The site on this target is chemically mixed, and that is the problem it poses. Most of it is the face of a β-sheet, where an exposed phenylalanine and a tryptophan sit among small residues such as glycine, alanine and serine. Around them lie acidic and basic side chains, and a helix adds a tyrosine and a lysine. A binder has to cover the greasy patches without burying polar groups that are left unpaired.

The target is a DUF3168 domain-containing protein, and the binder is a nanobody, which reaches it mainly through three loops, CDR1 to CDR3. Both chains are numbered sequentially, so the nanobody numbers follow no antibody scheme.

Target sequence: MDPQQELFTELLLELKEKYQDTGIGVYDTFLPPDKTPYPFVYLADSTQDDQANKTTVFGAVSQVIHVWHNNPRQRGTLSKILLEIKDMCYKIGETKNFGWSLVRVNQRILSDTTTKEPLMHGVLELEFTFN

Starting nanobody: QVQLVESGGGLVQPGGSLRLSCAASGFTFSDAAMYWVRQAPGKGPEWLSHMNILGTPIKYTDSVKGRFTISRDNAKNTLYLQMNSLKPDDTAVYYCVAVHRDNPGKPYWGQGTQVTVSS

A model of the two together, with the target as the first chain:
């Protein structure tokens, strides 16, 4: 049983389903293709930390999700996407072999105005507990 | 320093109801995911339900769906399990478990409260 892989697969599936038919692409591997339309969501690397306890293996998975946008007049859109992803992640309660609780979220919105086209970057750092 | 104290267990007839309470102290209650777990004699632990930090119930195991309801009162630092339509198979020690946001993956356990359902 691989909690890290189960959560990753669940997140990818839910993100793709949520943004189906919205024009917002969801990517999960190497750099997105050239000319990928903005905004888009990128499901980044994760890490896992196990702790044995009284009943079963309890552990944590840390997952990062990125949202990119190139329109500074749409900062509210980026913020809305981040909120929607957070809400989705708080509702994840189980996968095939594990129970899940999102227990910590760190959110950042970064902007780069030094380029020809301003680029906005949302980062969600998510800490899940599995059991 | 973290303490979880379950109460409300006891002897009840089949079809009856009980409400379990879990009083929490030593941490910021609203910053923890909360769980109910039970262990019947001779069986492994069964994860019944849990509630996310936002106070939303997000899982019920099939054996208790529709009969048990998890809830929390952050003002009283208390987690609840309302158990209705109790069956002999619900006989177990019931434990409250907390995972605080500052320590993902590290559970704190209560001492348990005995529930016995018998005719």
């Amino acid at each position: 049983m691989d909690p890290q892989q189960e959560l990753f697969t669940e997140l990818l599936l839910e993100l793709k389903e949520k943004y189906q038919d919205t024009g917002i692409g969801v990517y999960d591997t190497f750099l997105p293709p050239d000319k990928t339309p903005y905004p888009f969501v990128y499901l980044a690397d994760s890490t896992q930390d196990d702790q044995a306890n009284k009943t079963t293996v309890f552990g944590a998975v840390s997952q990062v999700i990125h949202v990119w946008h190139n329109n500074p007049r749409q900062r509210g859109t980026l913020s809305k996407i981040l909120l929607e992803i957070k809400d989705m992640c708080y509702k994840i309660g189980e996968t095939k072999n594990f129970g899940w609780s999102l227990v910590r979220v760190n959110q950042r919105i970064l902007s780069d105005t030094t380029t020809k086209e301003p680029l906005m970057h949302g980062v969600l750092e998510l800490e899940f507990t599995f059991n | 320093q973290v303490q979880l104290v379950e109460s409300g267990g006891g002897l009840v007839q089949p079809g009856g109801s009980l409400r379990l309470s879990c009083a929490a102290s030593g941490f910021t209650f609203s910053d923890a995911a909360m769980y109910w777990v039970r262990q019947a004699p001779g069986k492994g632990p069964e994860w019944l339900s849990h509630m996310n930090i936002l106070g939303t119930p997000i899982k019920y195991t099939d054996s208790v769906k529709g009969r048990f309801t998890i809830s929390r009162d952050n003002a009283k630092n208390t987690l609840y399990l309302q158990m209705n339509s109790l069956k002999p198979d619900d006989t177990a020690v019931y434990y409250c478990v907390a995972v605080h946001r500052d320590n993902p993956g590290k559970p704190y356990w209560g001492q348990g409260t005995q529930v016995t359902v018998s005719s």

In the starting model, CDR1 Tyr35, framework Trp47, and CDR3 Val99 and Pro107 covered target Phe58. CDR2 His50 lay against target Gly93 and Trp100 and hydrogen-bonded to the Trp100 backbone and to Ser101. CDR2 Lys59 formed a salt bridge with target Glu94.

Everything below is computed: each pose is a model, and each effect was labelled from a structure prediction model's interface score, not from a laboratory assay. Each design altered the parent, meaning the best design up to that point.

### Design 1: Ile53Leu and Pro104Ile

This design combined Ile53Leu in CDR2 with Pro104Ile in CDR3. The predicted effect was strongly negative, so the starting nanobody remained the parent. Ile53 had rested on target Val103, and Pro104 on Val103 and Glu127. The model found no reliable placement for the variant, so its new contacts cannot be read. Ile104 lacks proline's rigid ring, and the loop may have held its shape less well, but the pair does not show which substitution did the harm.

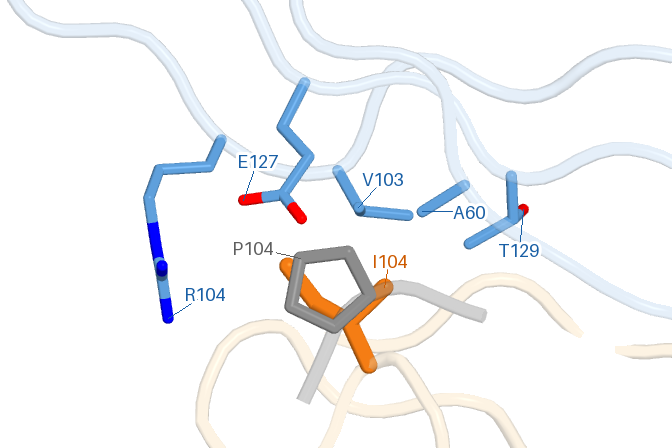
Close-up of Pro104Ile, old side chain gray and new one orange, with target residues Ala60, Val103, Arg104, Glu127 and Thr129 in blue. In every panel, a dashed line is a polar contact in that particular model; the text counts only contacts that most of the models share.

### Design 2: Thr56Ile

Here a single CDR2 substitution, Thr56Ile, replaced a small polar side chain with a larger, greasy one. A large negative effect was predicted, and the parent stayed as it was. Thr56 had made no steady contact with the target, and the variant had no dependable pose. The contacts therefore do not explain the drop.

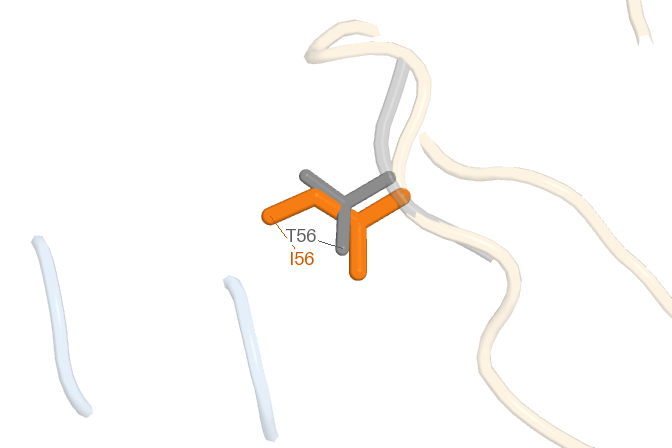
Close-up of Thr56Ile, with no target residue close enough to be drawn.

### Design 3: His50Ser

His50Ser changed a residue at the center of the CDR2 contact. The predicted effect was again strongly negative, and the substitution was dropped. In the parent, His50 packed against target Gly93 and Trp100 while hydrogen-bonding to the Trp100 backbone and to Ser101. Serine keeps some polarity but is much smaller and has no ring, so it probably could not fill the same space. The variant's own pose was too uncertain to confirm this.

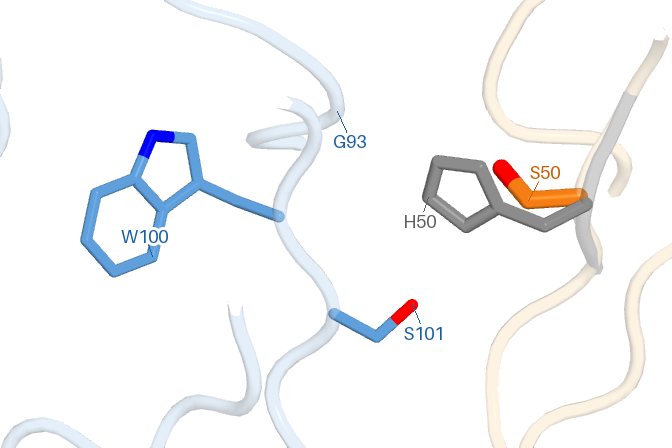
Close-up of His50Ser, laid onto the earlier design's pose, with target residues Gly93, Trp100 and Ser101.

### Design 4: Tyr35His and Ile53Leu

This design joined Tyr35His in CDR1 to Ile53Leu, a CDR2 substitution already seen in the first design. The prediction was strongly negative, and neither change was kept. Tyr35 had covered target Phe58 and hydrogen-bonded to Ser101, while Ile53 had touched Val103. Histidine is smaller and more polar than tyrosine, so it may have covered Phe58 less well. With no trustworthy pose and two changes at once, that remains a guess.

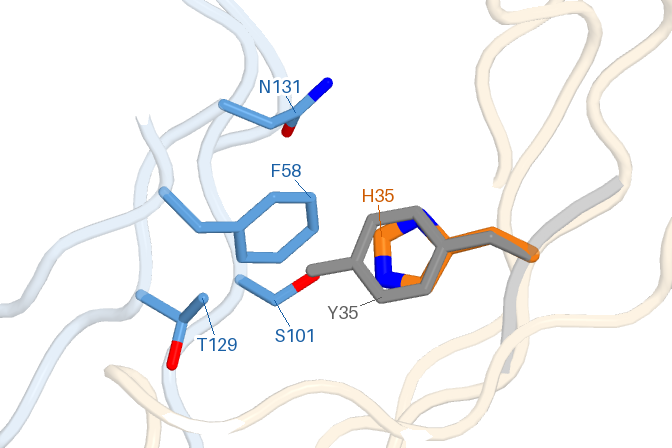
Close-up of Tyr35His, laid onto the earlier design's pose, with target residues Phe58, Ser101, Thr129 and Asn131.

### Design 5: Ile58Leu and Gly105Val

Two substitutions were made together: Ile58Leu in CDR2 and Gly105Val in CDR3. The predicted effect was positive, and the design became the new parent. Ile58 had touched only target Gly93, whereas Leu58 reached Lys91, Gly93 and Ser101. Gly105 had offered only a backbone hydrogen bond to Thr129; Val105 instead packed against Asp49, Gly59 and Ala60, and the backbone of neighboring Pro104 took over the bond to Thr129.

There were costs. Tyr35 and His50 lost their hydrogen bonds to Ser101, and Pro104 moved from Val103 to Ala60. The added greasy surface probably outweighed these losses, though the pair does not reveal how the benefit was shared.

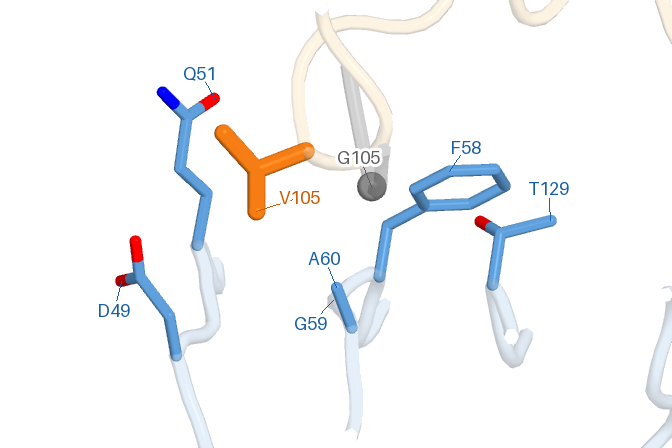
Close-up of Gly105Val, with target residues Asp49, Gln51, Phe58, Gly59, Ala60 and Thr129.

### Design 6: His50Tyr and Pro104Ser

His50Tyr in CDR2 was paired with Pro104Ser in CDR3. The predicted effect was negative by a wide margin, leaving the parent in place. In that parent, His50 hydrogen-bonded to the backbones of target Gly93 and Trp100 and lay against Gly93, Gly99 and Trp100. Pro104 packed on Ala60 and Glu127, and its backbone bonded to Thr129. Tyrosine is aromatic and polar, as histidine is, but bulkier, so it may not have fitted. No confident arrangement emerged, and the two effects cannot be separated.

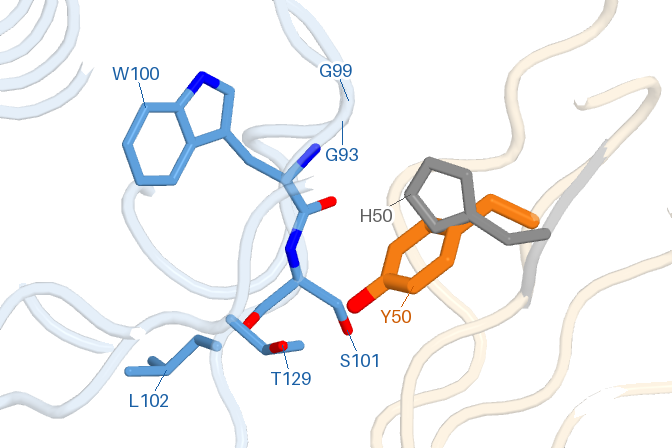
Close-up of His50Tyr, laid onto the earlier design's pose, with target residues Gly93, Gly99, Trp100, Ser101, Leu102 and Thr129.

### Design 7: Ile53Met and Thr56Ile

This design placed Ile53Met alongside Thr56Ile, both in CDR2; the second had been modelled alone in the second design. This time the predicted effect was positive, and both substitutions were carried forward. In the parent, Ile53 lay against target Tyr90; Met53 packed on Val103 instead. Ile56 only grazed Lys91, and the backbone hydrogen bond from Arg101 to target Arg104 disappeared.

Methionine's long, flexible side chain may have suited the greasy Val103 surface. Thr56Ile had scored very poorly in the starting nanobody, so its effect seems to depend on its surroundings, and its share here is unknown.

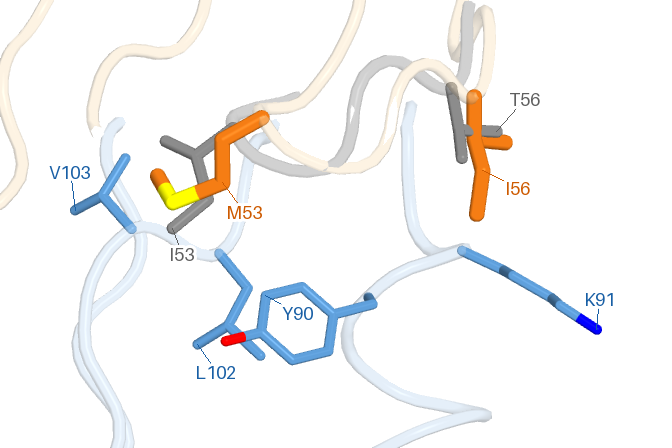
Close-up of Ile53Met and Thr56Ile, with target residues Tyr90, Lys91, Leu102 and Val103.

### Design 8: Arg101Ser

Arg101Ser shortened a CDR3 side chain and removed its positive charge. The predicted effect was essentially neutral, and the parent, with Arg101, was retained. Arg101 had packed on target Val103. Ser101 gave up that contact, but its backbone hydrogen-bonded to target Arg104. One interaction may roughly have paid for the other, which would make the arginine side chain dispensable here.

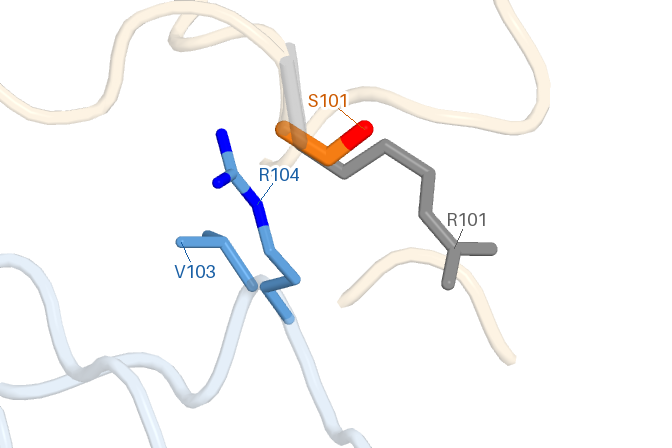
Close-up of Arg101Ser, with target residues Val103 and Arg104.

### Design 9: Met53Gly and Arg101Phe

Met53Gly in CDR2 was combined with Arg101Phe in CDR3. The predicted effect was strongly negative, and the parent did not change. Met53 and Arg101 had both packed on target Val103. Glycine has no side chain to offer that surface, which may have contributed, but the role of Phe101 cannot be separated. The variant's pose was too unsure to show what replaced the lost contacts.

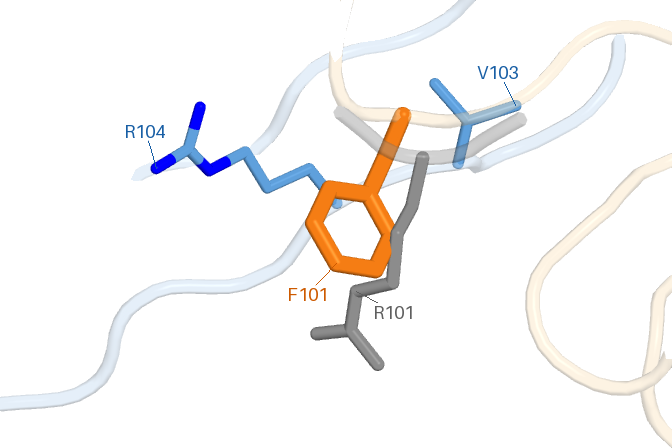
Close-up of Arg101Phe, with target residues Val103 and Arg104.

### Design 10: Asn52Ser

Asn52Ser was a single CDR2 substitution of one polar residue for a smaller one. Its predicted effect was nonetheless strongly negative, so Asn52 stayed. The asparagine side chain had hydrogen-bonded to the backbone of target Tyr90. Ser52 lost that bond and made only a marginal contact with Ser101. The likely reason is size: serine's shorter side chain may not have reached the same partner.

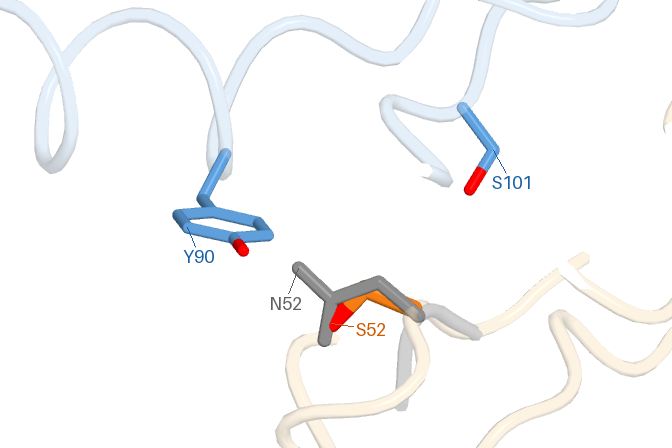
Close-up of Asn52Ser, with target residues Tyr90 and Ser101.

### Design 11: His50Asn

His50Asn returned to the middle of CDR2, this time keeping a side chain that can hydrogen-bond. A large negative effect was predicted, and the parent kept its histidine. His50 had bonded to the backbones of target Gly93 and Trp100 and packed on Gly99 and Trp100. Asn50 made only faint contact with Trp100 and Ser101. A regained backbone hydrogen bond from Arg101 to Arg104 did not make up for this. Polarity alone was apparently not enough without histidine's ring.

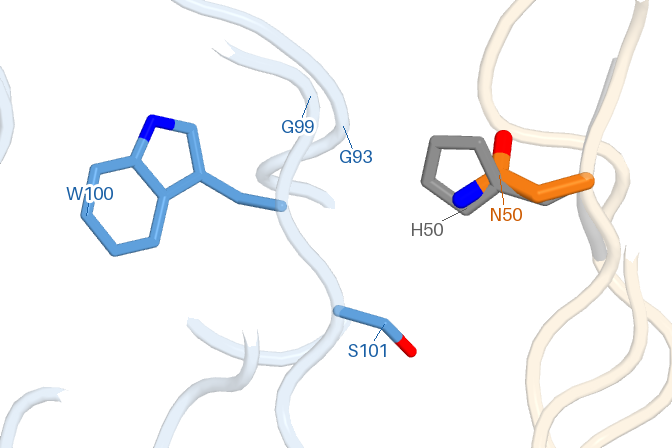
Close-up of His50Asn, with target residues Gly93, Gly99, Trp100 and Ser101.

### Design 12: His50Phe and Pro104Thr

His50Phe in CDR2 was coupled with Pro104Thr in CDR3. The prediction was strongly negative, and both were set aside. His50 had supplied backbone-directed hydrogen bonds to target Gly93 and Trp100, and Pro104 had packed on Ala60 and Glu127. Phenylalanine keeps an aromatic ring but cannot make those side-chain hydrogen bonds, a plausible part of the loss. Pro104Thr may also have contributed, and no firm pose was available to settle the matter.

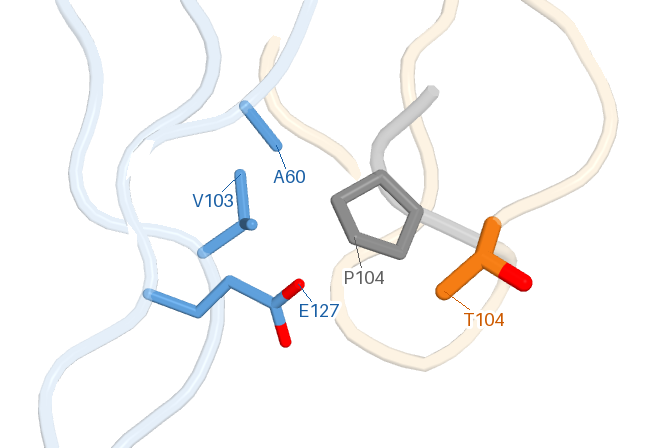
Close-up of Pro104Thr, laid onto the earlier design's pose, with target residues Ala60, Val103 and Glu127.

### Design 13: Val99Thr

Val99Thr exchanged a greasy CDR3 side chain for a polar one of similar size. The predicted effect was negative, though not among the largest drops, and Val99 was kept. Valine had touched target Phe58 and Thr129; Thr99 held on to Phe58 but lost Thr129. Tyr35 gained packing on Phe58 and Arg101 a backbone hydrogen bond to Arg104, yet the prediction still fell. Placing a hydroxyl in a greasy contact probably carried a cost.

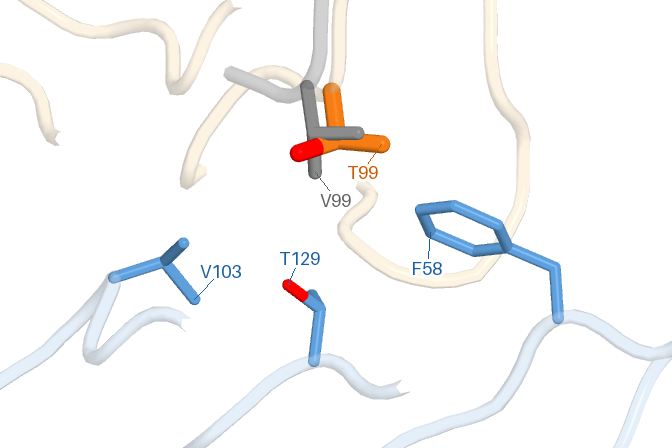
Close-up of Val99Thr, with target residues Phe58, Val103 and Thr129.

### Design 14: Asn52Ser and Arg101Trp

Asn52Ser appeared again, now with Arg101Trp in CDR3. The predicted effect was strongly negative, and the parent was unchanged. Asn52 had hydrogen-bonded to the backbone of target Tyr90, and Arg101 had packed on Val103. Since Asn52Ser alone had already been strongly negative, losing the asparagine could account for much of this result. With no clear pose, whether Trp101 helped or hurt stays open.

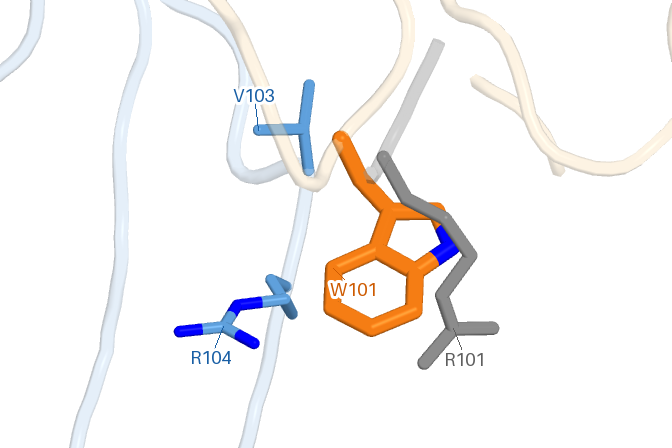
Close-up of Arg101Trp, laid onto the earlier design's pose, with target residues Val103 and Arg104.

### Design 15: Val105Leu and Pro107Thr

Val105Leu and Pro107Thr altered two nearby CDR3 positions. The predicted effect was negative, a plain drop rather than a collapse, and the parent was kept. Leu105 still packed on target Asp49, Gly59 and Ala60, and Thr107 still touched Phe58. The one listed loss was packing between Pro104 and Ala60. The contacts explain little here, and neither substitution can be singled out.

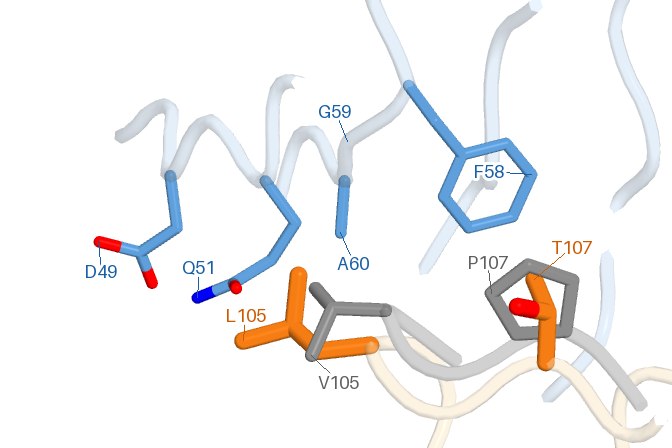
Close-up of Val105Leu and Pro107Thr, with target residues Asp49, Gln51, Phe58, Gly59 and Ala60.

### Design 16: Ala33Thr

Ala33Thr added a hydroxyl and a little bulk in CDR1. The predicted effect was positive, and the substitution was accepted. Ala33 had only skimmed target Ser101 and Val103, while Thr33 packed on Ser101 and hydrogen-bonded to it. Tyr35 also gained packing on Phe58, although His50 lost its packing on Trp100. A small polar side chain probably suited the polar serine opposite.

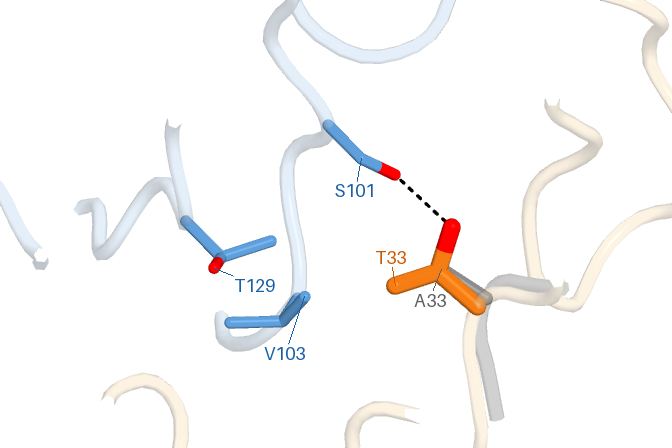
Close-up of Ala33Thr, with target residues Ser101, Val103 and Thr129.

### The best design and what this target wants

The sixteenth design was the best overall, with a predicted interface far better than the start's. It carried Ala33Thr, Ile53Met, Thr56Ile, Ile58Leu and Gly105Val.

Final nanobody: QVQLVESGGGLVQPGGSLRLSCAASGFTFSDATMYWVRQAPGKGPEWLSHMNMLGIPLKYTDSVKGRFTISRDNAKNTLYLQMNSLKPDDTAVYYCVAVHRDNPVKPYWGQGTQVTVSS

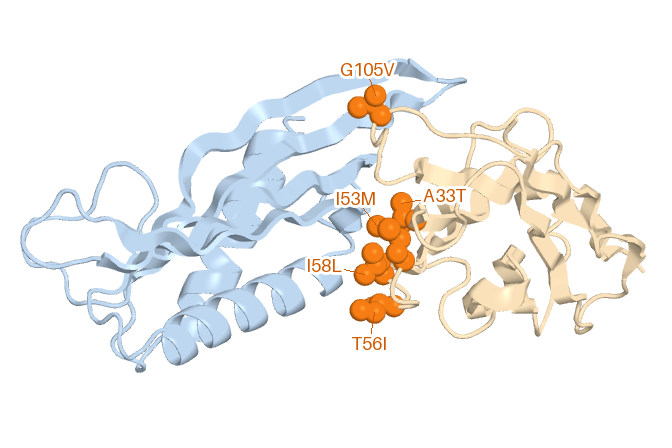
The whole final complex, with the target pale blue, the binder pale orange, and the side chains that differ from the start as orange spheres.

The predictions favored a greasy cover over target Phe58, supplied by Tyr35, Trp47, Val99 and Pro107. Val99 was best left nonpolar; evidence on Tyr35 and Pro107 came only from paired substitutions, and Trp47 was never varied.

The clearest requirement was at position 50. Serine and asparagine were strongly negative alone, and tyrosine and phenylalanine were so in pairs. The predictions favored histidine, which combines a ring with hydrogen bonds to the backbones of Gly93 and Trp100. Position 52 favored asparagine, bonded to the Tyr90 backbone, over the shorter serine. Opposite Ser101, threonine at position 33 was favored over alanine.

Greasy side chains of the right shape were favored at 53, 58 and 105: methionine, leucine and valine. Each came in with a partner, so its own share is uncertain. Pro104 was best left alone, though its replacements were always paired. Position 101 tolerated serine, while its aromatic replacements came only with other changes. In the final model, Asp102 formed a salt bridge with Arg104, and Lys59 packed on Glu94; neither was varied.

What the predictions advise against is trimming His50 or Asn52, putting polarity at Val99, and assuming that a substitution behaves the same in every parent, as Thr56Ile showed.